# Side-chain changes in a nanobody against an RloB domain-containing protein

Target, an RloB domain-containing protein from Bacteroidota: MGRERVEFLRESNSVNKEKIFVLAFEGNATEEKYFQSFKDSVKFNDEQVFLKLLTRHKKDTKSAPNHVFAKLKREAKDEYTFGKDDELWMIIDTDKWQNIPKIAEDCVKENNMFMAVSNPCFEFWLLLHIKNITEYSPDEQKEIFANSKLSKHGKTYVERKLTEILGSYNKTNPLPNRFLGGLKLAIDQAKKLDNGEEPFPSQLGSHVYKLIEKIKSPND

Starting nanobody (VHH): QLQLVESGGGLVQAGGSLRLSCTASGRAFVMGWFRQGPGKEREFVARIFVSSGNTYYADSVKGRFTISRDNAKNTLYLQMNSLKSEDTAVYYCAALTGNSFAGRNRYNSWGKGTRVTVSS

Structure prediction before any mutation:
Amino acid sequence: MGRERVEFLRESNSVNKEKIFVLAFEGNATEEKYFQSFKDSVKFNDEQVFLKLLTRHKKDTKSAPNHVFAKLKREAKDEYTFGKDDELWMIIDTDKWQNIPKIAEDCVKENNMFMAVSNPCFEFWLLLHIKNITEYSPDEQKEIFANSKLSKHGKTYVERKLTEILGSYNKTNPLPNRFLGGLKLAIDQAKKLDNGEEPFPSQLGSHVYKLIEKIKSPND
Amino acid sequence: QLQLVESGGGLVQAGGSLRLSCTASGRAFVMGWFRQGPGKEREFVARIFVSSGNTYYADSVKGRFTISRDNAKNTLYLQMNSLKSEDTAVYYCAALTGNSFAGRNRYNSWGKGTRVTVSS
């Protein structure tokens, strides 16, 4: 109902070609809530882009890259008829993954499969919205890259940095509107960190900006 | 972008063999061969993933062509055996680096091509 209603409205009200983006997420609610808030914001290109966020089920206790890839292929195949310009995206972290190079190869084999990798994690992409990475010392940047927890159930180093800046941070309720005002800063920083030669960042970085640039309003 | 230079093209009789080479100025994630025959669209021939060594071929060349790479020399090869007249084309070396992962244009570096003509 919602998908068909949205597509009908765009077809009836636009002379421009519509593009479908389907996003799948590896982990908890952080990524999904961020993109939902982005989708609801004025920064989203709602006139030309249809953005579908694949909902994480509670029974999805595994978030390894191969599970996210398989979920994206299954949901897209079962629910949508895709044109050649439509795109399927995985939003994934490096700090939890052993087979990212294999997933990158699998994406190249599919004409419409893409990945937006963040190193060490999606929270680093969030950090780029609210802090200039060059303000951290080299030792602090090493700690950001390692992104260690103090205990098994404790916050990661990046989560603690978010807490220091914002006063609080909860990965299951990240309050994404606090970040969206800094979207241009995040894009600019992520571009500077991207050496342009890797399918995913092997050092501090996030390729989420590449997806954002395809789905954001053109007037930024 | 990488600088890619092909060599090894020429005239060969049907059933014969040629080996194409492509020297790259740097490292890529994927390297591959494409070809464009007279009056035809450019088409995929073969690719190799640099880190894993995995290879993939178009159906029309499977069993006859072998793609390989010399990592020390940054050189890509295409061994073409049992050549047919329909293999006549300009062969292009192509490479994919990280910049093209965010778009539909997967290969972002291309050579100028080397001509292969297969006579009957």

The target site includes a helical stretch bearing E105, V108 and K109, strand residues W89 and F114, a loop containing G196 through F200, and the helical residues H207, K210 and K214. Numbering is sequential along each chain and follows no antibody scheme. All structures and binding outcomes here are computed, not measured. The starting design, our first running best, has no reliable placement on the target.

## Round 1: R104->P

What R104->P does to predicted binding is strengthen it. The nanobody now takes a definite position, with P104, in its CDR3 loop, just grazing target N111. So light a contact hardly explains the gain; proline may instead help by restricting the loop's backbone. The change is carried forward.

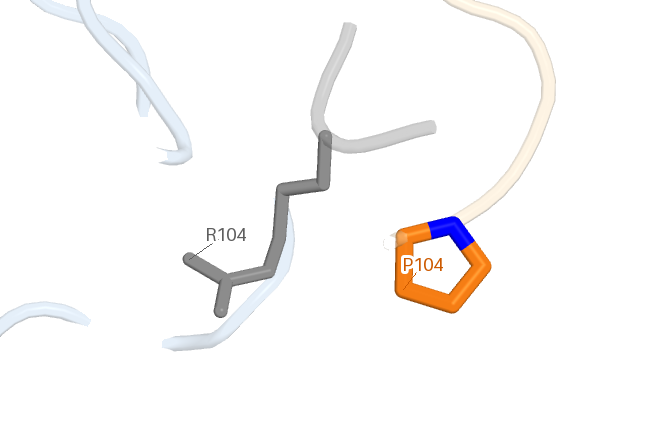
R104->P, with the old binder overlaid on the new pose, the old side chain gray and the new orange; target residues, blue in close-ups, are too distant to appear here. Only one of the repeated predictions is pictured each time, with dashes for its possible hydrogen bonds; the text follows the consensus of the predictions, so the two can differ.

## Round 2: V30->R

Per the model, V30->R probably lowers affinity sharply. Binder V30, in CDR1, lightly touches target V108, whereas the arginine variant cannot be placed reliably. A long, positive side chain seems ill suited to a spot beside the target's nonpolar V108 and positive K109. Valine stays.

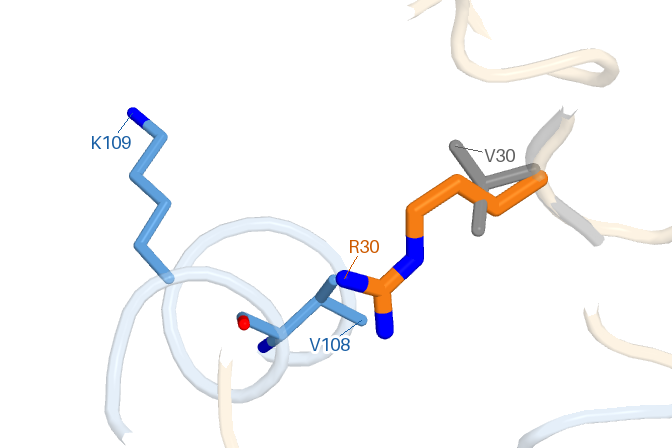
V30->R overlaid on the earlier pose, with target V108 and K109.

## Round 3: S52->N

Consider S52->N. Relative to the running best, predicted affinity is greatly lowered. Binder S52, in CDR2, hydrogen-bonds to target E105; with asparagine, no convincing complex emerges. Asparagine can also donate hydrogen bonds, so serine's advantage probably lies in its short reach and geometry. Serine is kept.

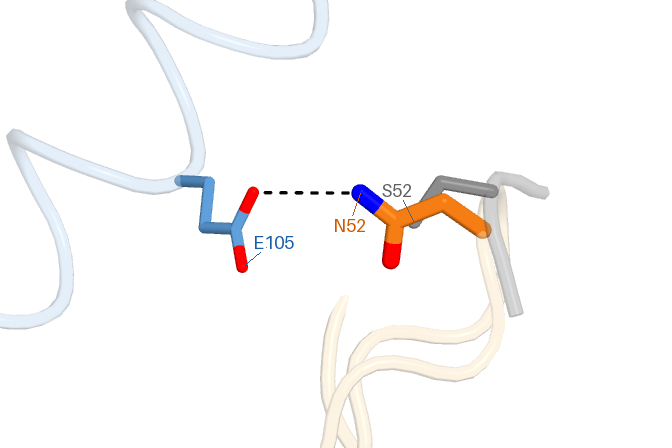
S52->N beside target E105.

## Round 4: V30->Y

With V30->Y in place, the modelled binder appears to underperform the running best by a wide margin. Valine's light contact with target V108 gives way to an uncertain binding mode. Tyrosine and arginine differ in charge but are both much larger than valine, suggesting that room is limited. V30 remains.

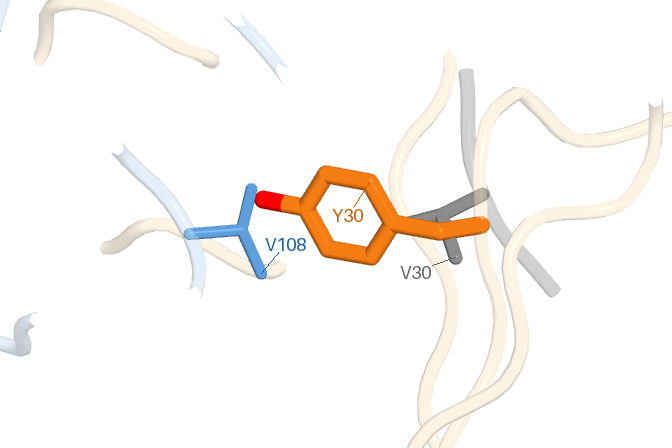
V30->Y beside target V108.

## Round 5: F49->S

When it comes to F49->S, predicted binding gets much worse. Binder F49, in CDR2, rests against target E105 and V108, while the serine variant finds no dependable position. A small hydroxyl side chain presumably cannot cover this helix face as the ring does. Phenylalanine stays.

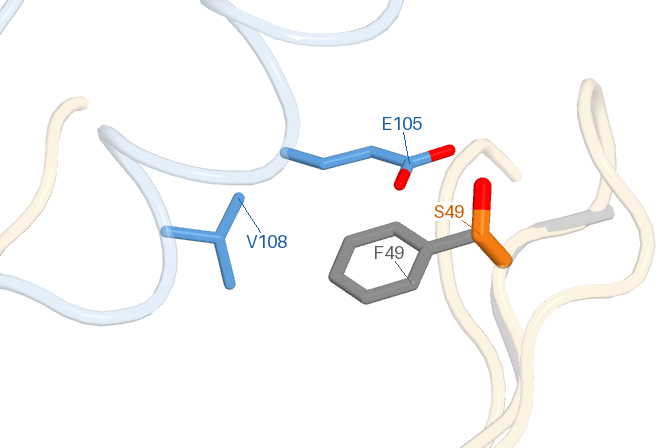
F49->S overlaid on the earlier pose, with target E105 and V108.

## Round 6: P104->E

If the binder takes on P104->E, its engagement with the target is expected to be impaired. Proline only brushes target N111, yet with glutamate the whole placement becomes uncertain. Flexible residues of either charge trail proline, consistent with a role in shaping the loop. P104 is retained.

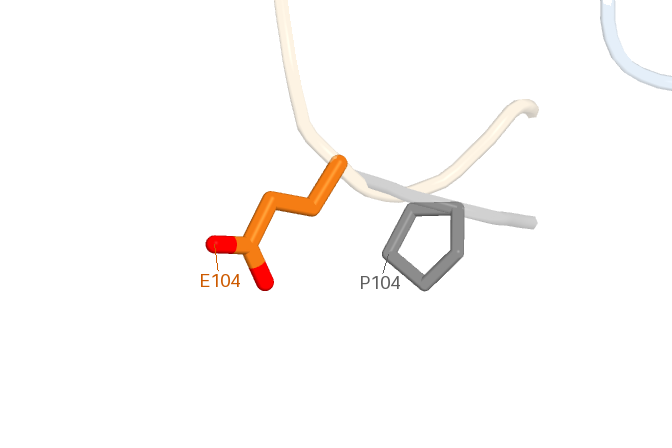
P104->E overlaid on the earlier pose, with no target residue near enough to draw.

## Round 7: A102->F

What A102->F does to computed binding is strengthen it greatly. Alanine at this CDR3 position makes no consistent contact. Phenylalanine lies against target W89, P199, H207 and K210, and its backbone hydrogen-bonds to target K214. Those rings and the lysine's hydrocarbon stem plausibly suit an aromatic partner.

Elsewhere, binder G98 and N99 gain backbone-to-backbone hydrogen bonds with target G196, and binder F29 trades target E105 for F200. The change joins the running best.

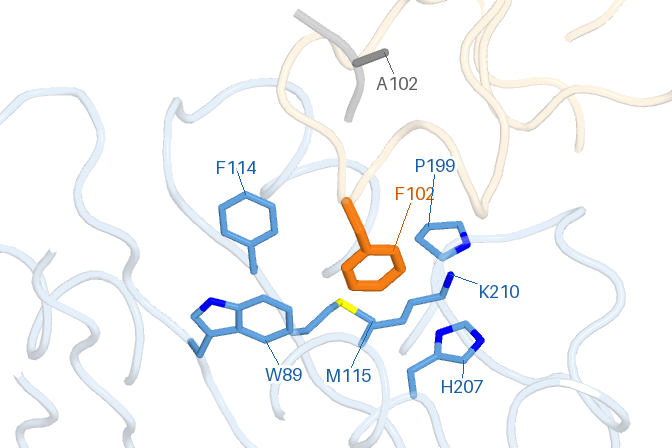
A102->F, with the old binder overlaid on the new pose, among target W89, F114, M115, P199, H207 and K210.

## Round 8: F102->G

Per the model, F102->G probably lowers affinity steeply. The ring's packing and the backbone bond to target K214 disappear, leaving glycine to skim target F114. Binder G98 and N99 also lose hydrogen bonds to target E197 and K210, respectively, suggesting that the ring helps seat the neighboring loop. F102 stays.

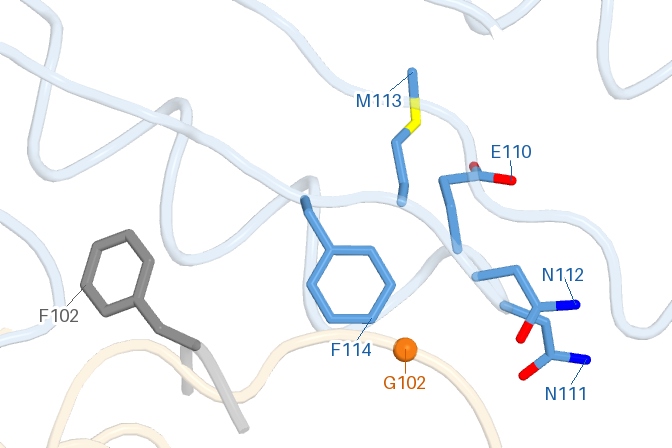
F102->G, with the old binder overlaid on the new pose, beside target E110 through F114.

## Round 9: Y56->D

Consider Y56->D. Relative to the running best, predicted affinity is raised. Binder Y56, at the edge of CDR2, leans on target K109 and hydrogen-bonds to it. Aspartate keeps the packing without that bond, and binder R47 and F49 now meet the same lysine. A smaller, negative neighbor may help the lysine settle against the binder, although no salt bridge is seen. D56 is carried forward.

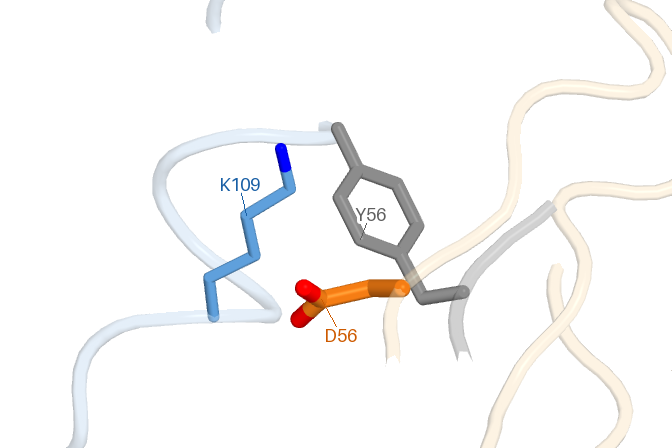
Y56->D beside target K109.

## Round 10: F101->L

With F101->L in place, the modelled binder appears to fall far short of the running best. Binder F101, in CDR3, nestles among target C107, V108, F114 and P199; leucine retains only P199. Binder G98 also loses its backbone bond to target G196. Hydrophobicity alone seems insufficient to span helix, strand and loop as the broad ring does. F101 is kept.

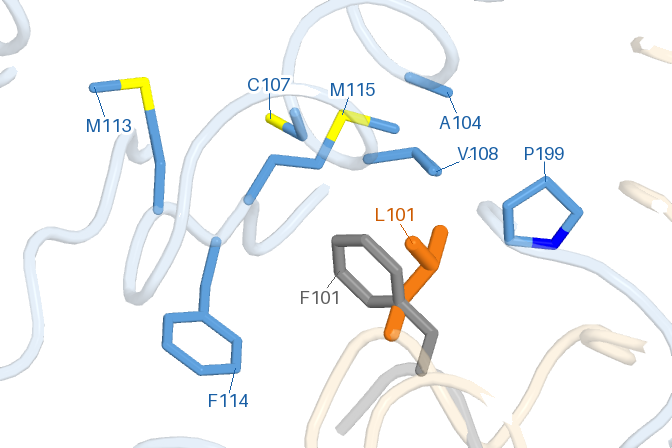
F101->L among target residues including C107, V108, F114 and P199.

## Round 11: N99->G

Now, when it comes to N99->G, predicted binding gets worse. Binder N99 sits against target G196, pairs backbones with it, and hydrogen-bonds to target K210. Glycine merely skims target G196 through E198, and binder G98 loses its backbone bonds to that loop too. Added flexibility may loosen the pairing. Asparagine remains.

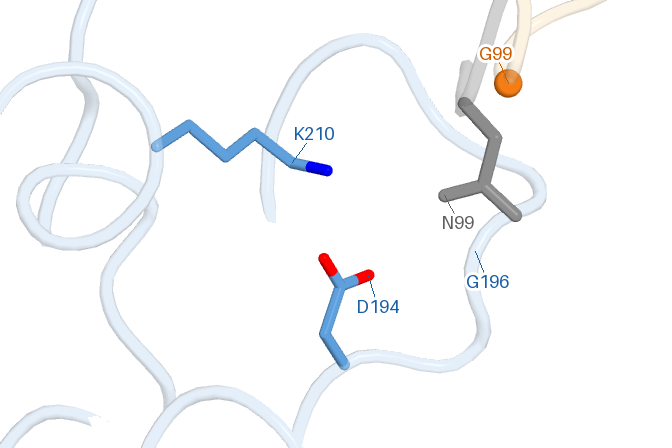
N99->G with target D194, G196 and K210.

## Round 12: R106->N

If the binder takes on R106->N, its engagement is expected to be severely impaired. Binder R106, late in CDR3, hydrogen-bonds to the backbone of target C107, E110 and M113 and lies against target F114. Asparagine makes no lasting contact, and the nanobody shifts position. It probably lacks the reach that lets arginine offer several donors to backbone carbonyls at the helix end. Arginine stays.

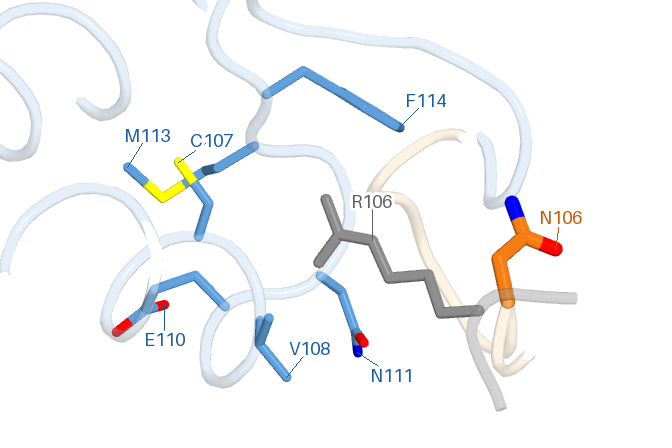
R106->N with target residues including C107, E110, M113 and F114.

## Round 13: F102->D

What F102->D does to predicted binding is weaken it. Aspartate keeps contact with target W89 and K210 and the backbone bond to K214, adding contact with target F114 and a salt bridge to K210. However, packing against target P199 and H207 is lost, as is binder N99's bond to target K210. The charge pair apparently repays only part of what the ring provides. F102 is retained.

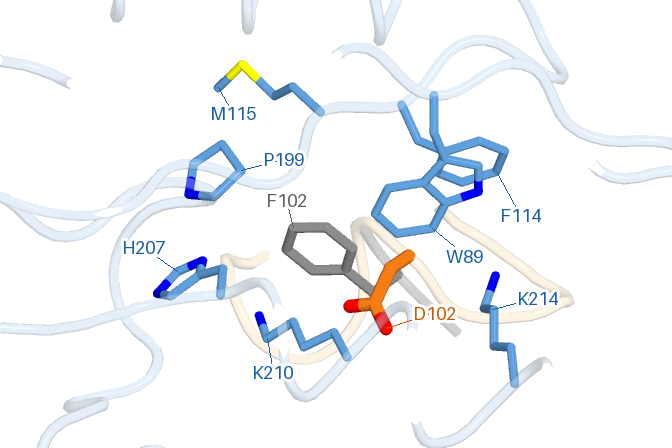
F102->D among target residues including W89, F114, P199, H207, K210 and K214.

## Round 14: R106->E

Per the model, R106->E probably lowers affinity by a large amount. Glutamate holds no consistent contact, forfeiting arginine's bonds to the target backbone and its packing against target F114. A carboxylate cannot donate hydrogen bonds to carbonyls. Since neutral asparagine also fares poorly, both length and donor groups seem to matter. R106 remains.

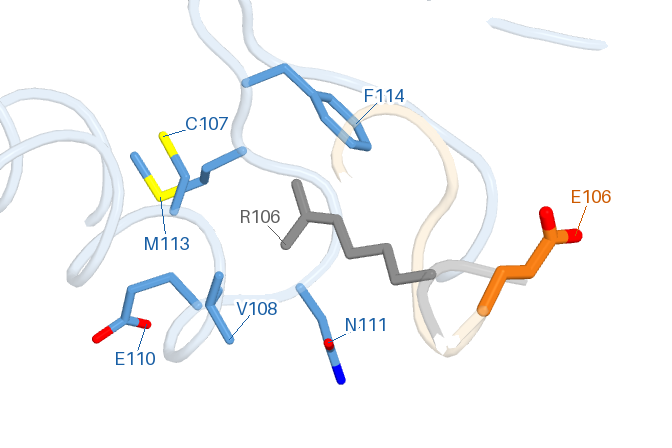
R106->E with target residues including C107, E110, M113 and F114.

## Round 15: N99->Q

Consider N99->Q. Relative to the running best, predicted affinity is neither appreciably raised nor lowered. Glutamine preserves the backbone bond with target G196, though not the packing there or the bond to target K210. Set beside the glycine result, this suggests that backbone pairing matters more than those other contacts. The running best keeps N99.

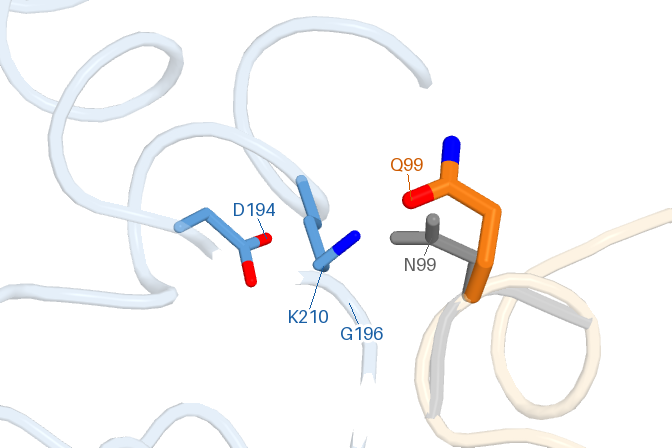
N99->Q with target D194, G196 and K210.

## Round 16: F49->E

With F49->E in place, the modelled binder appears to underperform the running best badly. Binder F49 covers target E105, V108 and K109, whereas the glutamate variant has no trustworthy placement. Repulsion from target E105 may contribute, but the similar result with serine points to loss of the ring. Phenylalanine stays.

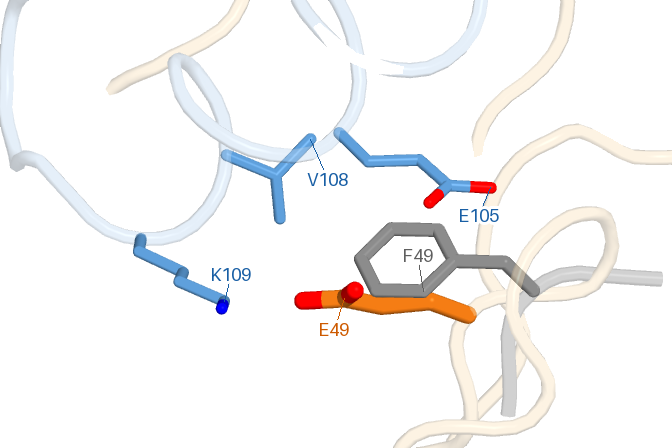
F49->E with target E105, V108 and K109.

## The resulting design

The best design of the series carries Y56->D/A102->F/R104->P. Its predicted binding is far better than the start's, and its interface is modelled with confidence.

Final sequence: QLQLVESGGGLVQAGGSLRLSCTASGRAFVMGWFRQGPGKEREFVARIFVSSGNTDYADSVKGRFTISRDNAKNTLYLQMNSLKSEDTAVYYCAALTGNSFFGPNRYNSWGKGTRVTVSS

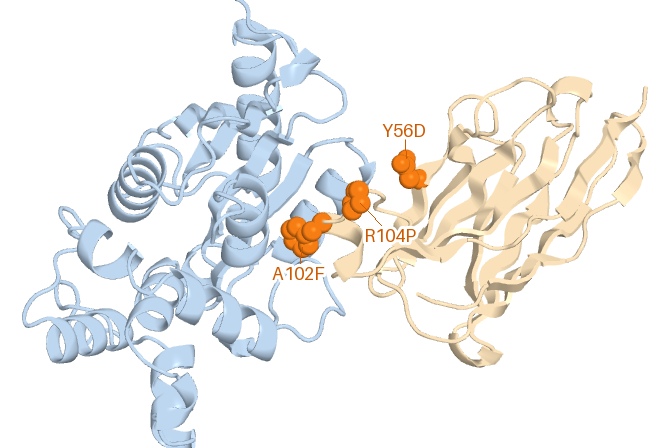
The whole final complex, with the target pale blue, the binder pale orange and the side chains of Y56->D/A102->F/R104->P as orange spheres.

## What this target wants from a binder

The predictions favor a CDR3 with phenylalanine at 101, between target V108, F114 and P199, and at 102, against target W89, P199, H207 and K210. Arginine at binder 106 reaches the target backbone, while proline at 104 probably shapes the loop. Binder G98 and either asparagine or glutamine at 99 pair backbones with the target loop around G196.

Along the target's E105 to K109 helix, they favor compact valine at binder 30, phenylalanine at 49, serine at 52 and aspartate over tyrosine at 56. Binder F29, R47, N54 and L96 also contact this helix, but their alternatives are untested.

In the binder, the predictions argue against bulk at 30, asparagine at 52, glycine at 99, long charged residues at 104, shorter replacements for R106, and giving up the rings at 49, 101 or 102, even when a salt bridge comes in exchange.